The target was an OmpA-like domain-containing protein from a Hydrogenophaga species.

Target sequence: MDVPGTSAFDKGRSAVTPGLARQLNDLGKRLESRPTFRVHIVGNGDEGRSDAANRLLAQDRAMSVRDYLLARGADITRLTTEGKAGSRVLELRVEK

Starting nanobody (VHH), numbered sequentially along the chain: EVQLQESGGGLVQAGGSLRLSCAASGSLSGIYMMGWYRQAPGKQREVVAVILRDGSTKYVDSVKGRFTISRDNAKNTVYLQMNSLKPEDTAVYYCNVAKSLGFFYNEWGKGTLVTVSS

Co-folded model of the target and the binder:
């Protein structure tokens, strides 16, 4: 599941927008019936002035998404995160 | 804005214990989850344990049975009791709050260093 970065987050921000939250709610419902599934979250970030700034923003975005899913009942042991500097797409990789 | 003050880090021998504290102050409305993350050298910051508004707790597998997260609502303080510490637990530990005020976002403490020697 890929979300364009400009749809997922406001520019320069890592807060989960209401639009992204709705997509994450739908994902969460699908995962409730699939307890063995894992989600790897790749945060996006290409808006900074350096690779380091982009990676930090991307990491913060991934962590915001993970924490939102945790609050919605996701299993903490099945969520992983990373930040990808230069990416314009939030990736939610659902894996068996 | 929330201000998070961690304390309780330090140097401890393997098998030892430490208790981390994190006092939250400032704008506390909208907090739905508090937690502890850690960042080992050369690694990304990773979740360790969280406590939800209803008091339920969640732990990553590597710390289950050894670490206990708890909260004192009167003091707006979250604790991490770390027992049976191992060298691989060496990291900077960050306190975290997750908030919902129209958007869903995290606020972070400055971190406290835990070093576990063999």
């Amino acid at each position: 599941m890929d979300v364009p970065g400009t749809s997922a987050f406001d520019k320069g921000r890592s807060a989960v927008t209401p639009g992204l939250a709705r997509q994450l709610n739908d994902l969460g419902k699908r995962l409730e019936s699939r307890p063995t599934f894992r989600v790897h979250i790749v945060g996006n970030g290409d808006e900074g002035r350096s690779d380091a700034a982009n990676r930090l923003l991307a990491q913060d975005r991934a962590m915001s998404v993970r924490d939102y899913l945790l609050a919605r009942g996701a299993d903490i042991t099945r969520l992983t995160t990373e930040g990808k500097a230069g990416s314009r797409v939030l990736e939610l990789r659902v894996e068996k | 804005e929330v201000q998070l003050q961690e304390s309780g880090g330090g140097l401890v021998q393997a098998g030892g214990s430490l208790r981390l504290s994190c006092a939250a102050s400032g704008s506390l409305s909208g907090i739905y989850m508090m937690g502890w993350y850690r960042q080992a050298p050369g690694k990304q910051r990773e979740v360790v344990a969280v406590i939800l508004r209803d008091g339920s707790t969640k732990y990553v597998d590597s710390v289950k049975g050894r670490f206990t997260i708890s909260r004192d609502n009167a003091k707006n303080t979250v604790y991490l009791q770390m027992n049976s510490l191992k060298p691989e637990d060496t990291a900077v530990y960050y306190c975290n709050v997750a908030k919902s005020l129209g958007f869903f976002y995290n606020e972070w403490g400055k971190g406290t260093l835990v070093t576990v020697s063999s």

All structures and binding changes described here were predicted by computation, and none was confirmed by measurement.

## Mutant 1: L52G + Y105V

The predicted consequence of L52G + Y105V was greatly weakened binding relative to the starting design, which remained the incumbent. In the binder, CDR2 residue L52 had grazed target L70 and A71, while CDR3 residue Y105 had rested on target A15. The mutant could not be placed reliably on the target. Shrinking both side chains may have removed support for the binding loops.

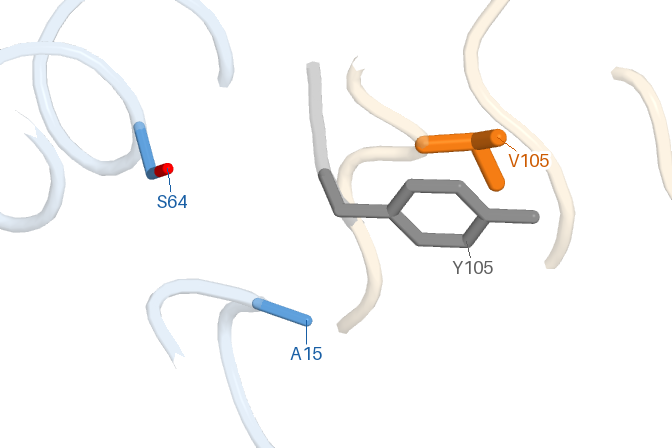
Y105V near target A15 and S64, with the old side chain in gray, the new one in orange and target residues in blue. Only one of the repeated predictions is pictured each time, with dashes for its possible hydrogen bonds; some don't hold up in repeat predictions, and the text doesn't count them.

## Mutant 2: F103Y + N106R

The effect of F103Y + N106R on predicted binding was strongly favorable, and this mutant became the incumbent. In CDR3, Y103 kept the phenylalanine's packing against target A15, T17 and P18 and added a hydrogen bond to target D10. Binder N106 had hydrogen-bonded to target D67, whereas the longer, positively charged arginine formed salt bridges with both D60 and D67, bonded to the D60 backbone and lay against S64. Both replacements plausibly suited these acidic residues, although their contributions were not separated.

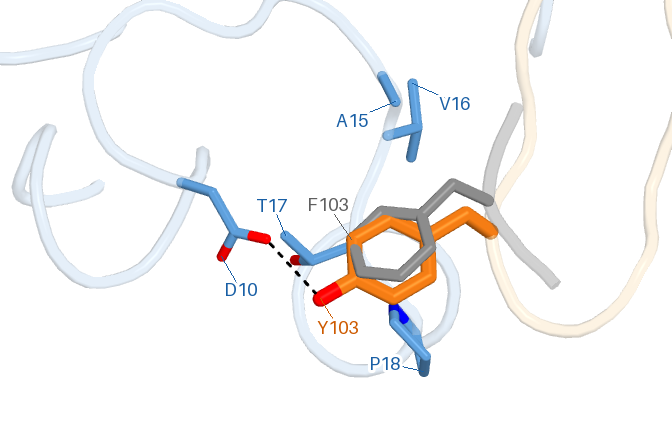
F103Y beside target D10, A15, V16, T17 and P18.

## Mutant 3: Y59E + F104P

With Y59E + F104P, the binder was expected to bind far less tightly than the incumbent. Binder F104 had made a backbone-to-backbone hydrogen bond with target V16 and nestled among V16, D67, Y68 and A71. Binder Y59, in CDR2, had only skimmed target I76 and T77. No dependable bound structure emerged. Proline lacks both an aromatic ring and a backbone amide hydrogen, making it the likelier cause.

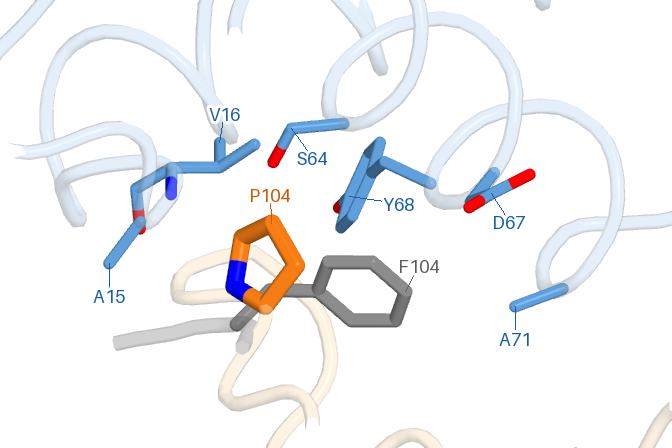
F104P laid onto the earlier design's pose, near target V16, D67, Y68 and A71.

## Mutant 4: Y103K + F104N

Computed against the incumbent, Y103K + F104N was strongly negative for binding. Binder K103 lost the hydrogen bond to target D10 and merely brushed R13 and A15. Binder N104 gave up the backbone bond to target V16 and the packing around it, retaining only a faint touch on A15. Flexible or small polar side chains apparently could not stand in for the two neighboring rings at once.

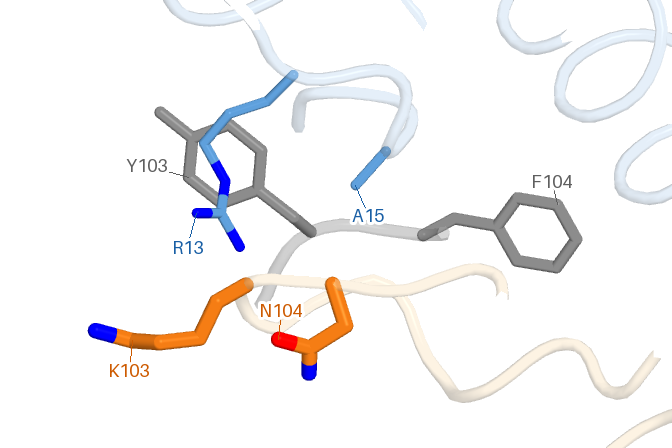
Y103K + F104N near target R13 and A15, with the old binder laid onto the new pose.

## Mutant 5: M33Y + R106K

The sequence containing M33Y + R106K was predicted to bind the target much more loosely. In CDR1, Y33 kept the methionine's contacts with target L70 and A71 but lost D67. Binder K106 still formed a salt bridge with target D67 but no longer engaged D60 or S64. Lysine preserves the charge, yet its single amino group probably could not span the aspartates as arginine's broad guanidinium had.

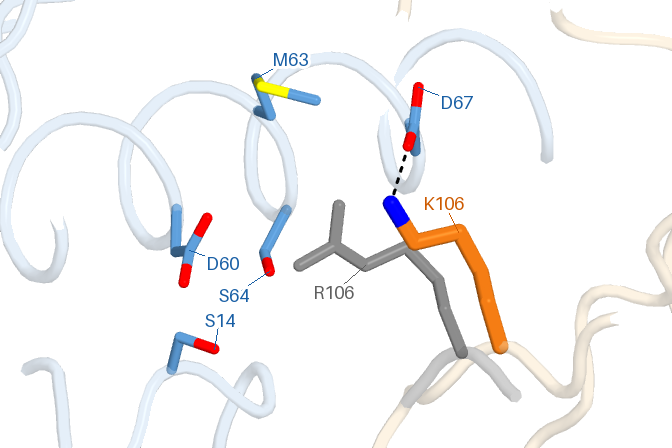
R106K among target S14, D60, M63, S64 and D67.

## Mutant 6: L52S + F104I

The modelled consequence of L52S + F104I was much weaker binding. Binder L52 had leaned on target A71, which also bordered the site occupied by binder F104. The mutant's position on the target was too uncertain to assign new contacts. Isoleucine is hydrophobic, but its branched shape may have fitted poorly where a flat ring had lain, and serine offered less nonpolar surface than leucine.

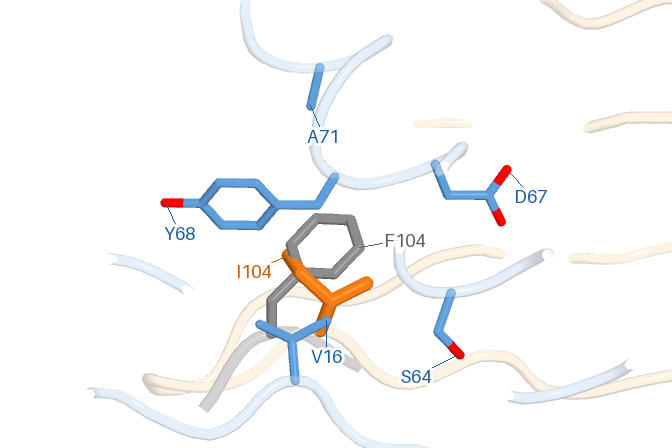
F104I with target V16, S64, D67, Y68 and A71.

## Mutant 7: Y103F + F104W

The effect of Y103F + F104W on computed binding was severely detrimental. Without its hydroxyl, binder residue 103 lost target D10, and it also left A15 while staying on T17 and P18. Binder W104 preserved the backbone bond to target V16 and packing with V16 and Y68, but lost D67 and A71. Aromatic character alone therefore seemed insufficient at this pair of positions.

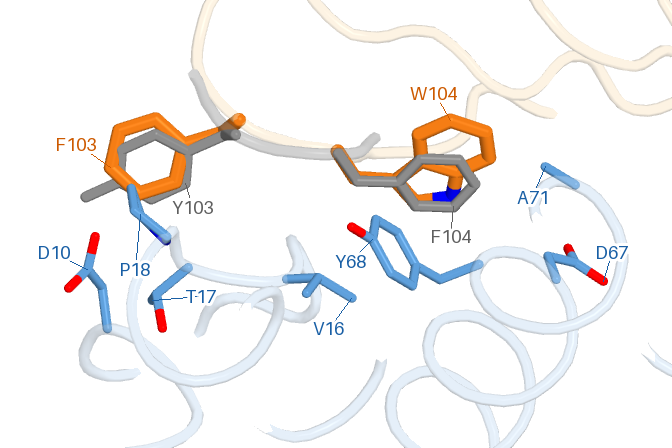
Y103F + F104W with target D10, V16, T17, P18, D67, Y68 and A71.

## Mutant 8: K58Q + R106N

With K58Q + R106N, the binder was expected to bind about as tightly as before, and the incumbent was retained. In CDR2, K58 had hydrogen-bonded to the backbone of target G73. Glutamine bonded instead to the backbones of A74 and I76 and lay against D75 and I76. Binder N106 exchanged arginine's salt bridges for a hydrogen bond to target D67. A gain at position 58 may have offset a loss at 106.

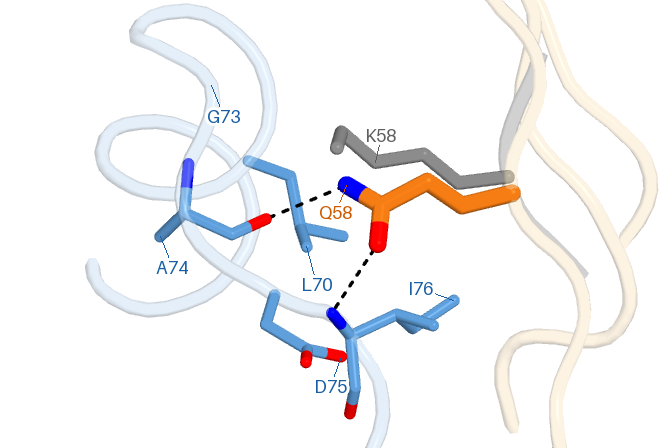
K58Q beside target L70, G73, A74, D75 and I76.

## Mutant 9: Y103R + R106H

In the computed comparison with the incumbent, Y103R + R106H came out heavily negative for binding. Binder R103 formed a salt bridge with target D10 and still covered A15, T17 and P18. Binder H106 touched target M63 and hydrogen-bonded to S64, but engaged neither D60 nor D67. The new charge pair apparently could not make up for what the shorter, largely neutral histidine surrendered.

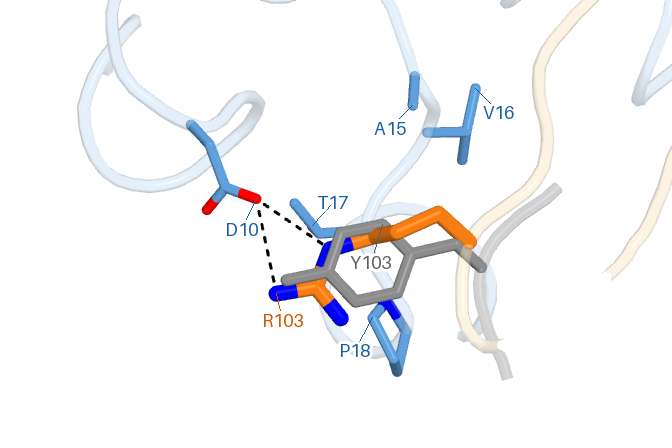
Y103R beside target D10, A15, V16, T17 and P18.

## Mutant 10: K58L + Y103H

The sequence containing K58L + Y103H bound the target far more loosely in the prediction. Binder L58 settled against target L70 and I76, but its nonpolar side chain could not replace lysine's hydrogen bond to the G73 backbone. Binder H103 kept a hydrogen bond to target D10 without packing against it, and neighboring F104 slipped away from target D67 and A71 toward A21. Either replacement could have been responsible.

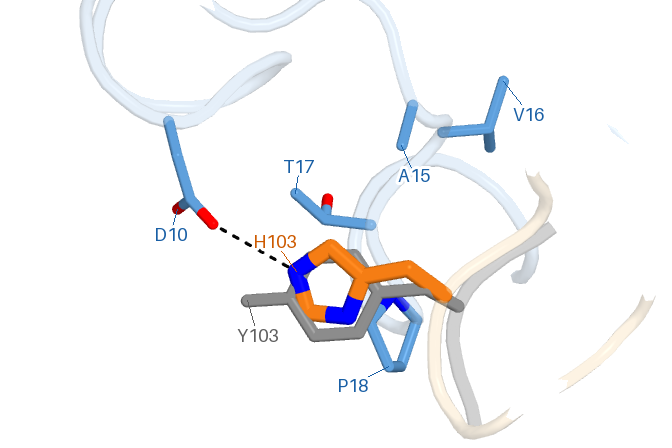
Y103H beside target D10, A15, V16, T17 and P18.

## Mutant 11: F104T + R106T

The predicted consequence of F104T + R106T was sharply weakened binding. No trustworthy arrangement of the complex was obtained. Threonine is short and uncharged, so it probably could reproduce neither the fit of binder F104 between target V16 and Y68 nor the reach of binder R106 to target D60 and D67.

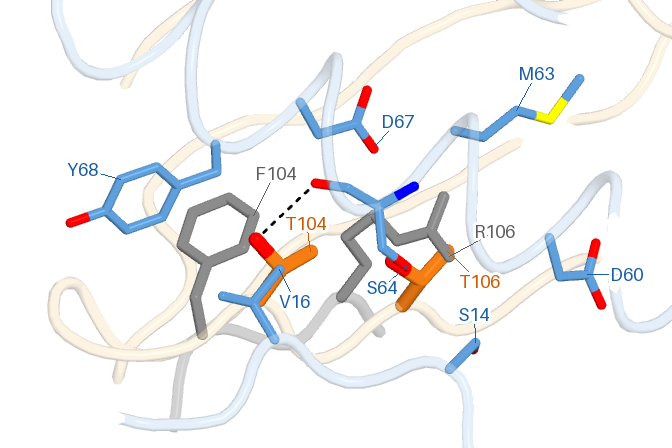
F104T + R106T near target V16, D60, S64, D67 and Y68.

## Mutant 12: G102S + Y103W

The effect of G102S + Y103W on modelled binding was highly detrimental. In CDR3, G102 had made glancing contact with target P18, next to the bond between binder Y103 and target D10. The mutant had no well-defined binding position. Serine may have restricted a turn that glycine allowed, or tryptophan may have been too bulky for the tyrosine's site.

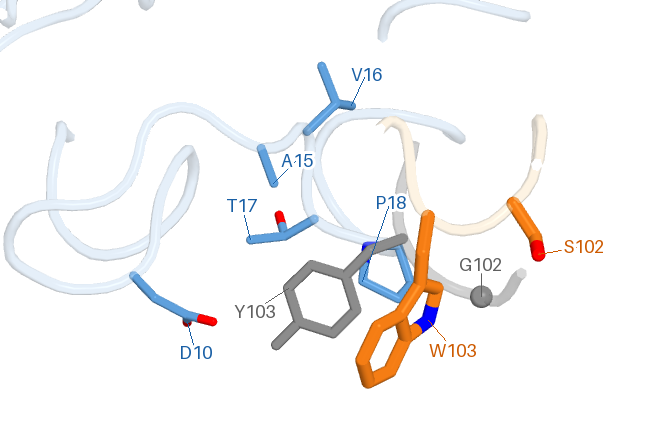
G102S + Y103W near target D10, A15, V16, T17 and P18.

## Mutant 13: G102L + R106S

With G102L + R106S, the binder was expected to bind much less tightly. Binder L102 made fuller contact with target P18 than glycine had. Binder S106 hydrogen-bonded to target D67, but the salt bridges with D60 and D67 were gone. The lost charge pairing plausibly outweighed the added nonpolar contact, although replacing glycine may have carried its own cost.

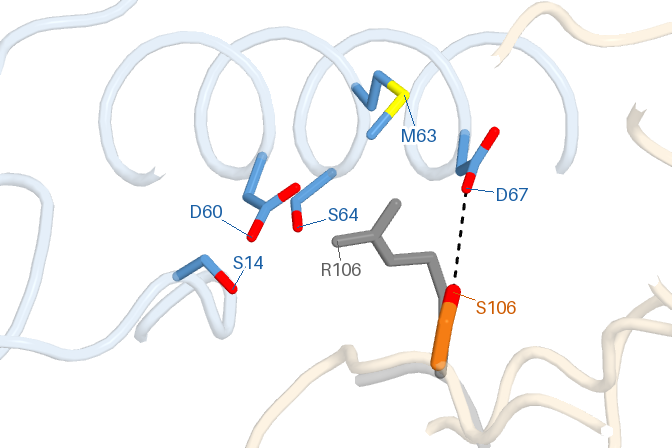
R106S among target S14, D60, M63, S64 and D67.

## Mutant 14: M33I + R106G

Computed against the incumbent, M33I + R106G was markedly negative for binding. Binder I33 retained target D67 and A71 but lost L70, and binder G106 made no lasting contact. The binder shifted on the target, with Y103 losing target D10 and framework W108 gaining a hydrogen bond to target D60. Removing the arginine side chain may have loosened the placement of CDR3 as a whole.

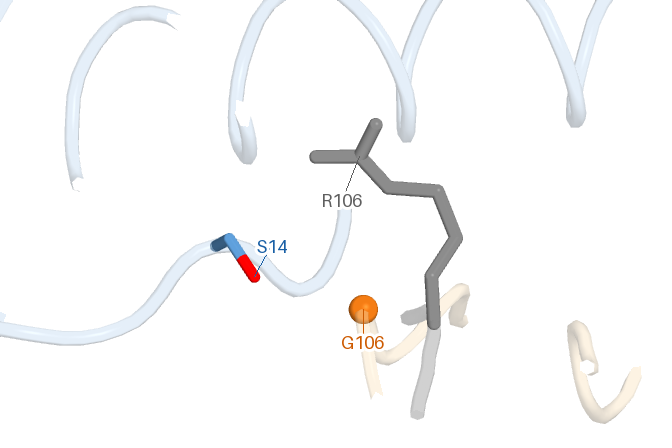
R106G near target S14, with the old binder laid onto the new pose.

## Mutant 15: V50R + Y59I

The sequence containing V50R + Y59I was predicted to bind far more loosely. In CDR2, V50 had only grazed target L70, whereas R50 formed a salt bridge with target D67. Binder I59, like the tyrosine, hardly met target I76 and T77. Binder K58 lost its packing against target G73, but the contacts did not explain so large a decline.

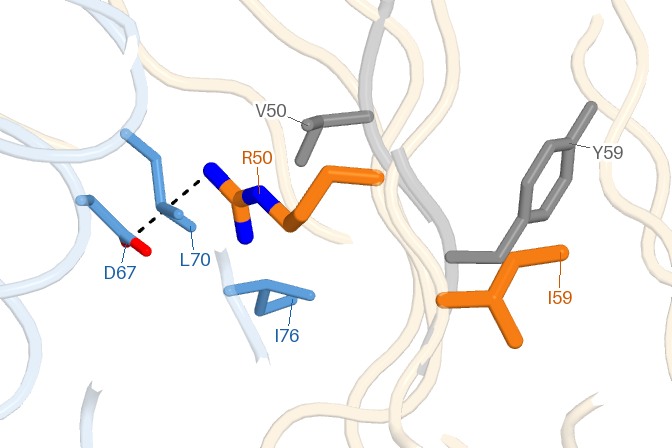
V50R + Y59I with target D67, L70 and I76.

## Mutant 16: M34R + Y103N

The computed consequence of M34R + Y103N was roughly preserved binding, and the incumbent stayed. Binder N103 touched only target A15, giving up D10, T17 and P18. CDR1 position 34 made no persistent contact as either methionine or arginine. The contacts left this tolerance unexplained: R34 may have compensated indirectly, or the tyrosine's interactions may have been dispensable.

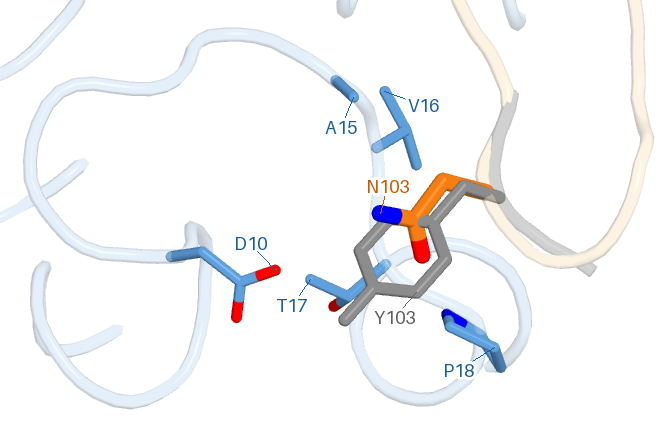
Y103N beside target D10, A15, V16, T17 and P18.

## Mutant 17: Y103F + F104L

The effect of Y103F + F104L on predicted binding was strongly detrimental. The binder lost the hydroxyl that had bonded to target D10 and the ring that had lain against target V16 and Y68, and the complex could not be modelled with confidence. Every mutant that altered F104 had fared badly, suggesting a specific need for phenylalanine, though each also carried another replacement.

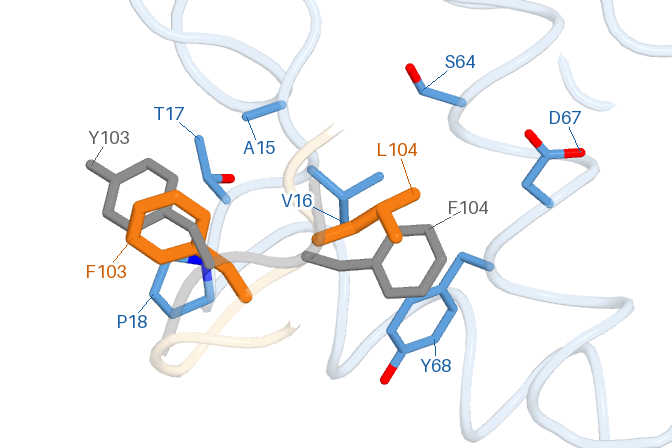
Y103F + F104L near target A15, V16, T17, P18, D67 and Y68.

## Mutant 18: G30N + K58Q

With G30N + K58Q, the binder was expected to bind more tightly, and this mutant became the incumbent. Binder Q58 again traded the bond to target G73 for backbone bonds to A74 and I76, and framework Q44 gained a hydrogen bond to target Q59. CDR1 position 30 had no stable contact before or after. Glutamine's amide can both donate and accept hydrogen bonds, which suits exposed loop backbone. It was the likelier contributor, this time with R106 intact, but an indirect effect of N30 could not be excluded.

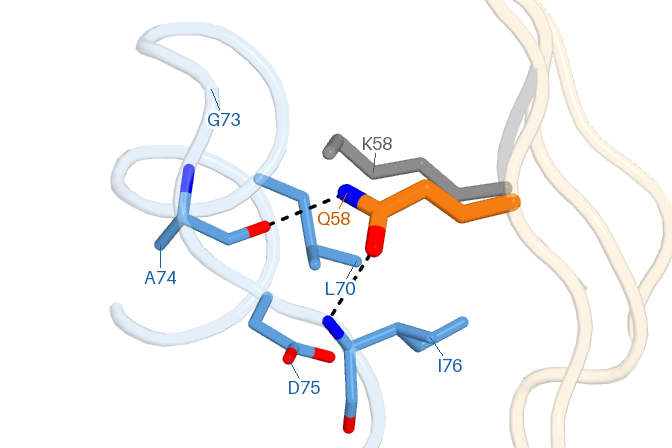
K58Q beside target L70, G73, A74, D75 and I76.

## Mutant 19: Y32Q + M34R

Computed against the new incumbent, Y32Q + M34R was positive for binding, and both replacements were kept. In CDR1, Y32 had made no sustained contact in the incumbent, and Q32 only brushed target A71. Binder position 34 again had no regular partner on the target. Direct contacts did not account for the gain, which may have reflected a change in how the loop around binder M33 was supported.

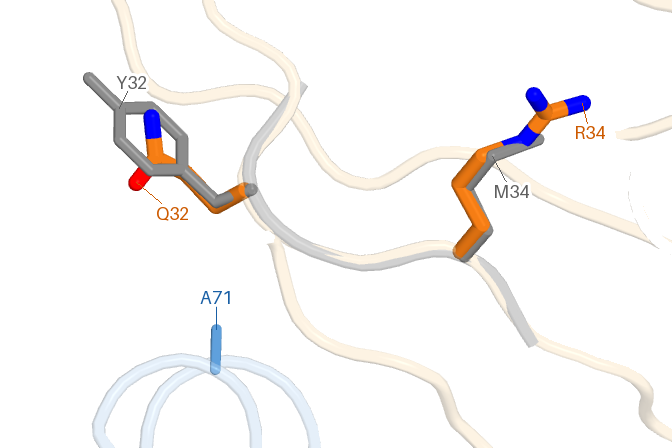
Y32Q + M34R near target A71.

## The final design and what the target wants

The best design overall carried G30N + Y32Q + M34R + K58Q + F103Y + N106R. It was predicted to bind far better than the starting nanobody, with a confidently modelled interface.

Final sequence: EVQLQESGGGLVQAGGSLRLSCAASGSLSNIQMRGWYRQAPGKQREVVAVILRDGSTQYVDSVKGRFTISRDNAKNTVYLQMNSLKPEDTAVYYCNVAKSLGYFYREWGKGTLVTVSS

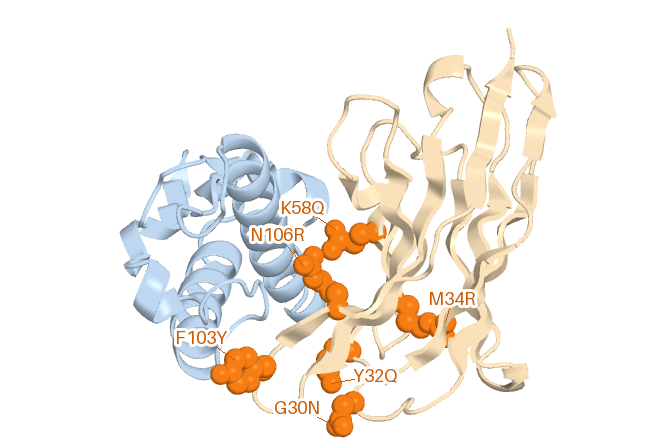
The whole final complex, with the target in pale blue, the binder in pale orange and side chains that differ from the start as orange spheres.

The predictions favored an interface led by CDR3. At binder position 104 they favored phenylalanine, with its backbone bonded to target V16 and its ring against helical D67, Y68 and A71. At 106 they favored arginine, long and broad enough to bridge target D60 and D67. At 103 they favored tyrosine, combining packing on target A15, T17 and P18 with a hydrogen bond to D10. Asparagine was tolerated at either 103 or 106, each time alongside a replacement that may have compensated.

Outside CDR3, the favored design used glutamine at 58 to engage the target's backbone at A74 and I76. Binder M33 and L52 supplied nonpolar packing around target A71. Framework residues, which were never varied, completed the surface: binder Y37 met target D67, Q44 met target Q59, R45 met target M63, and V47 and V60 met target I76.

The predictions argued against replacing F104, even with another hydrophobic residue, and against lysine, histidine, serine, threonine or glycine at 106. Mutants that shrank L52 or replaced M33, Y59 or G102 also fared poorly, as did those adding salt bridges from positions 50 or 103. Because every mutant carried paired replacements, these preferences for single positions remain inferences.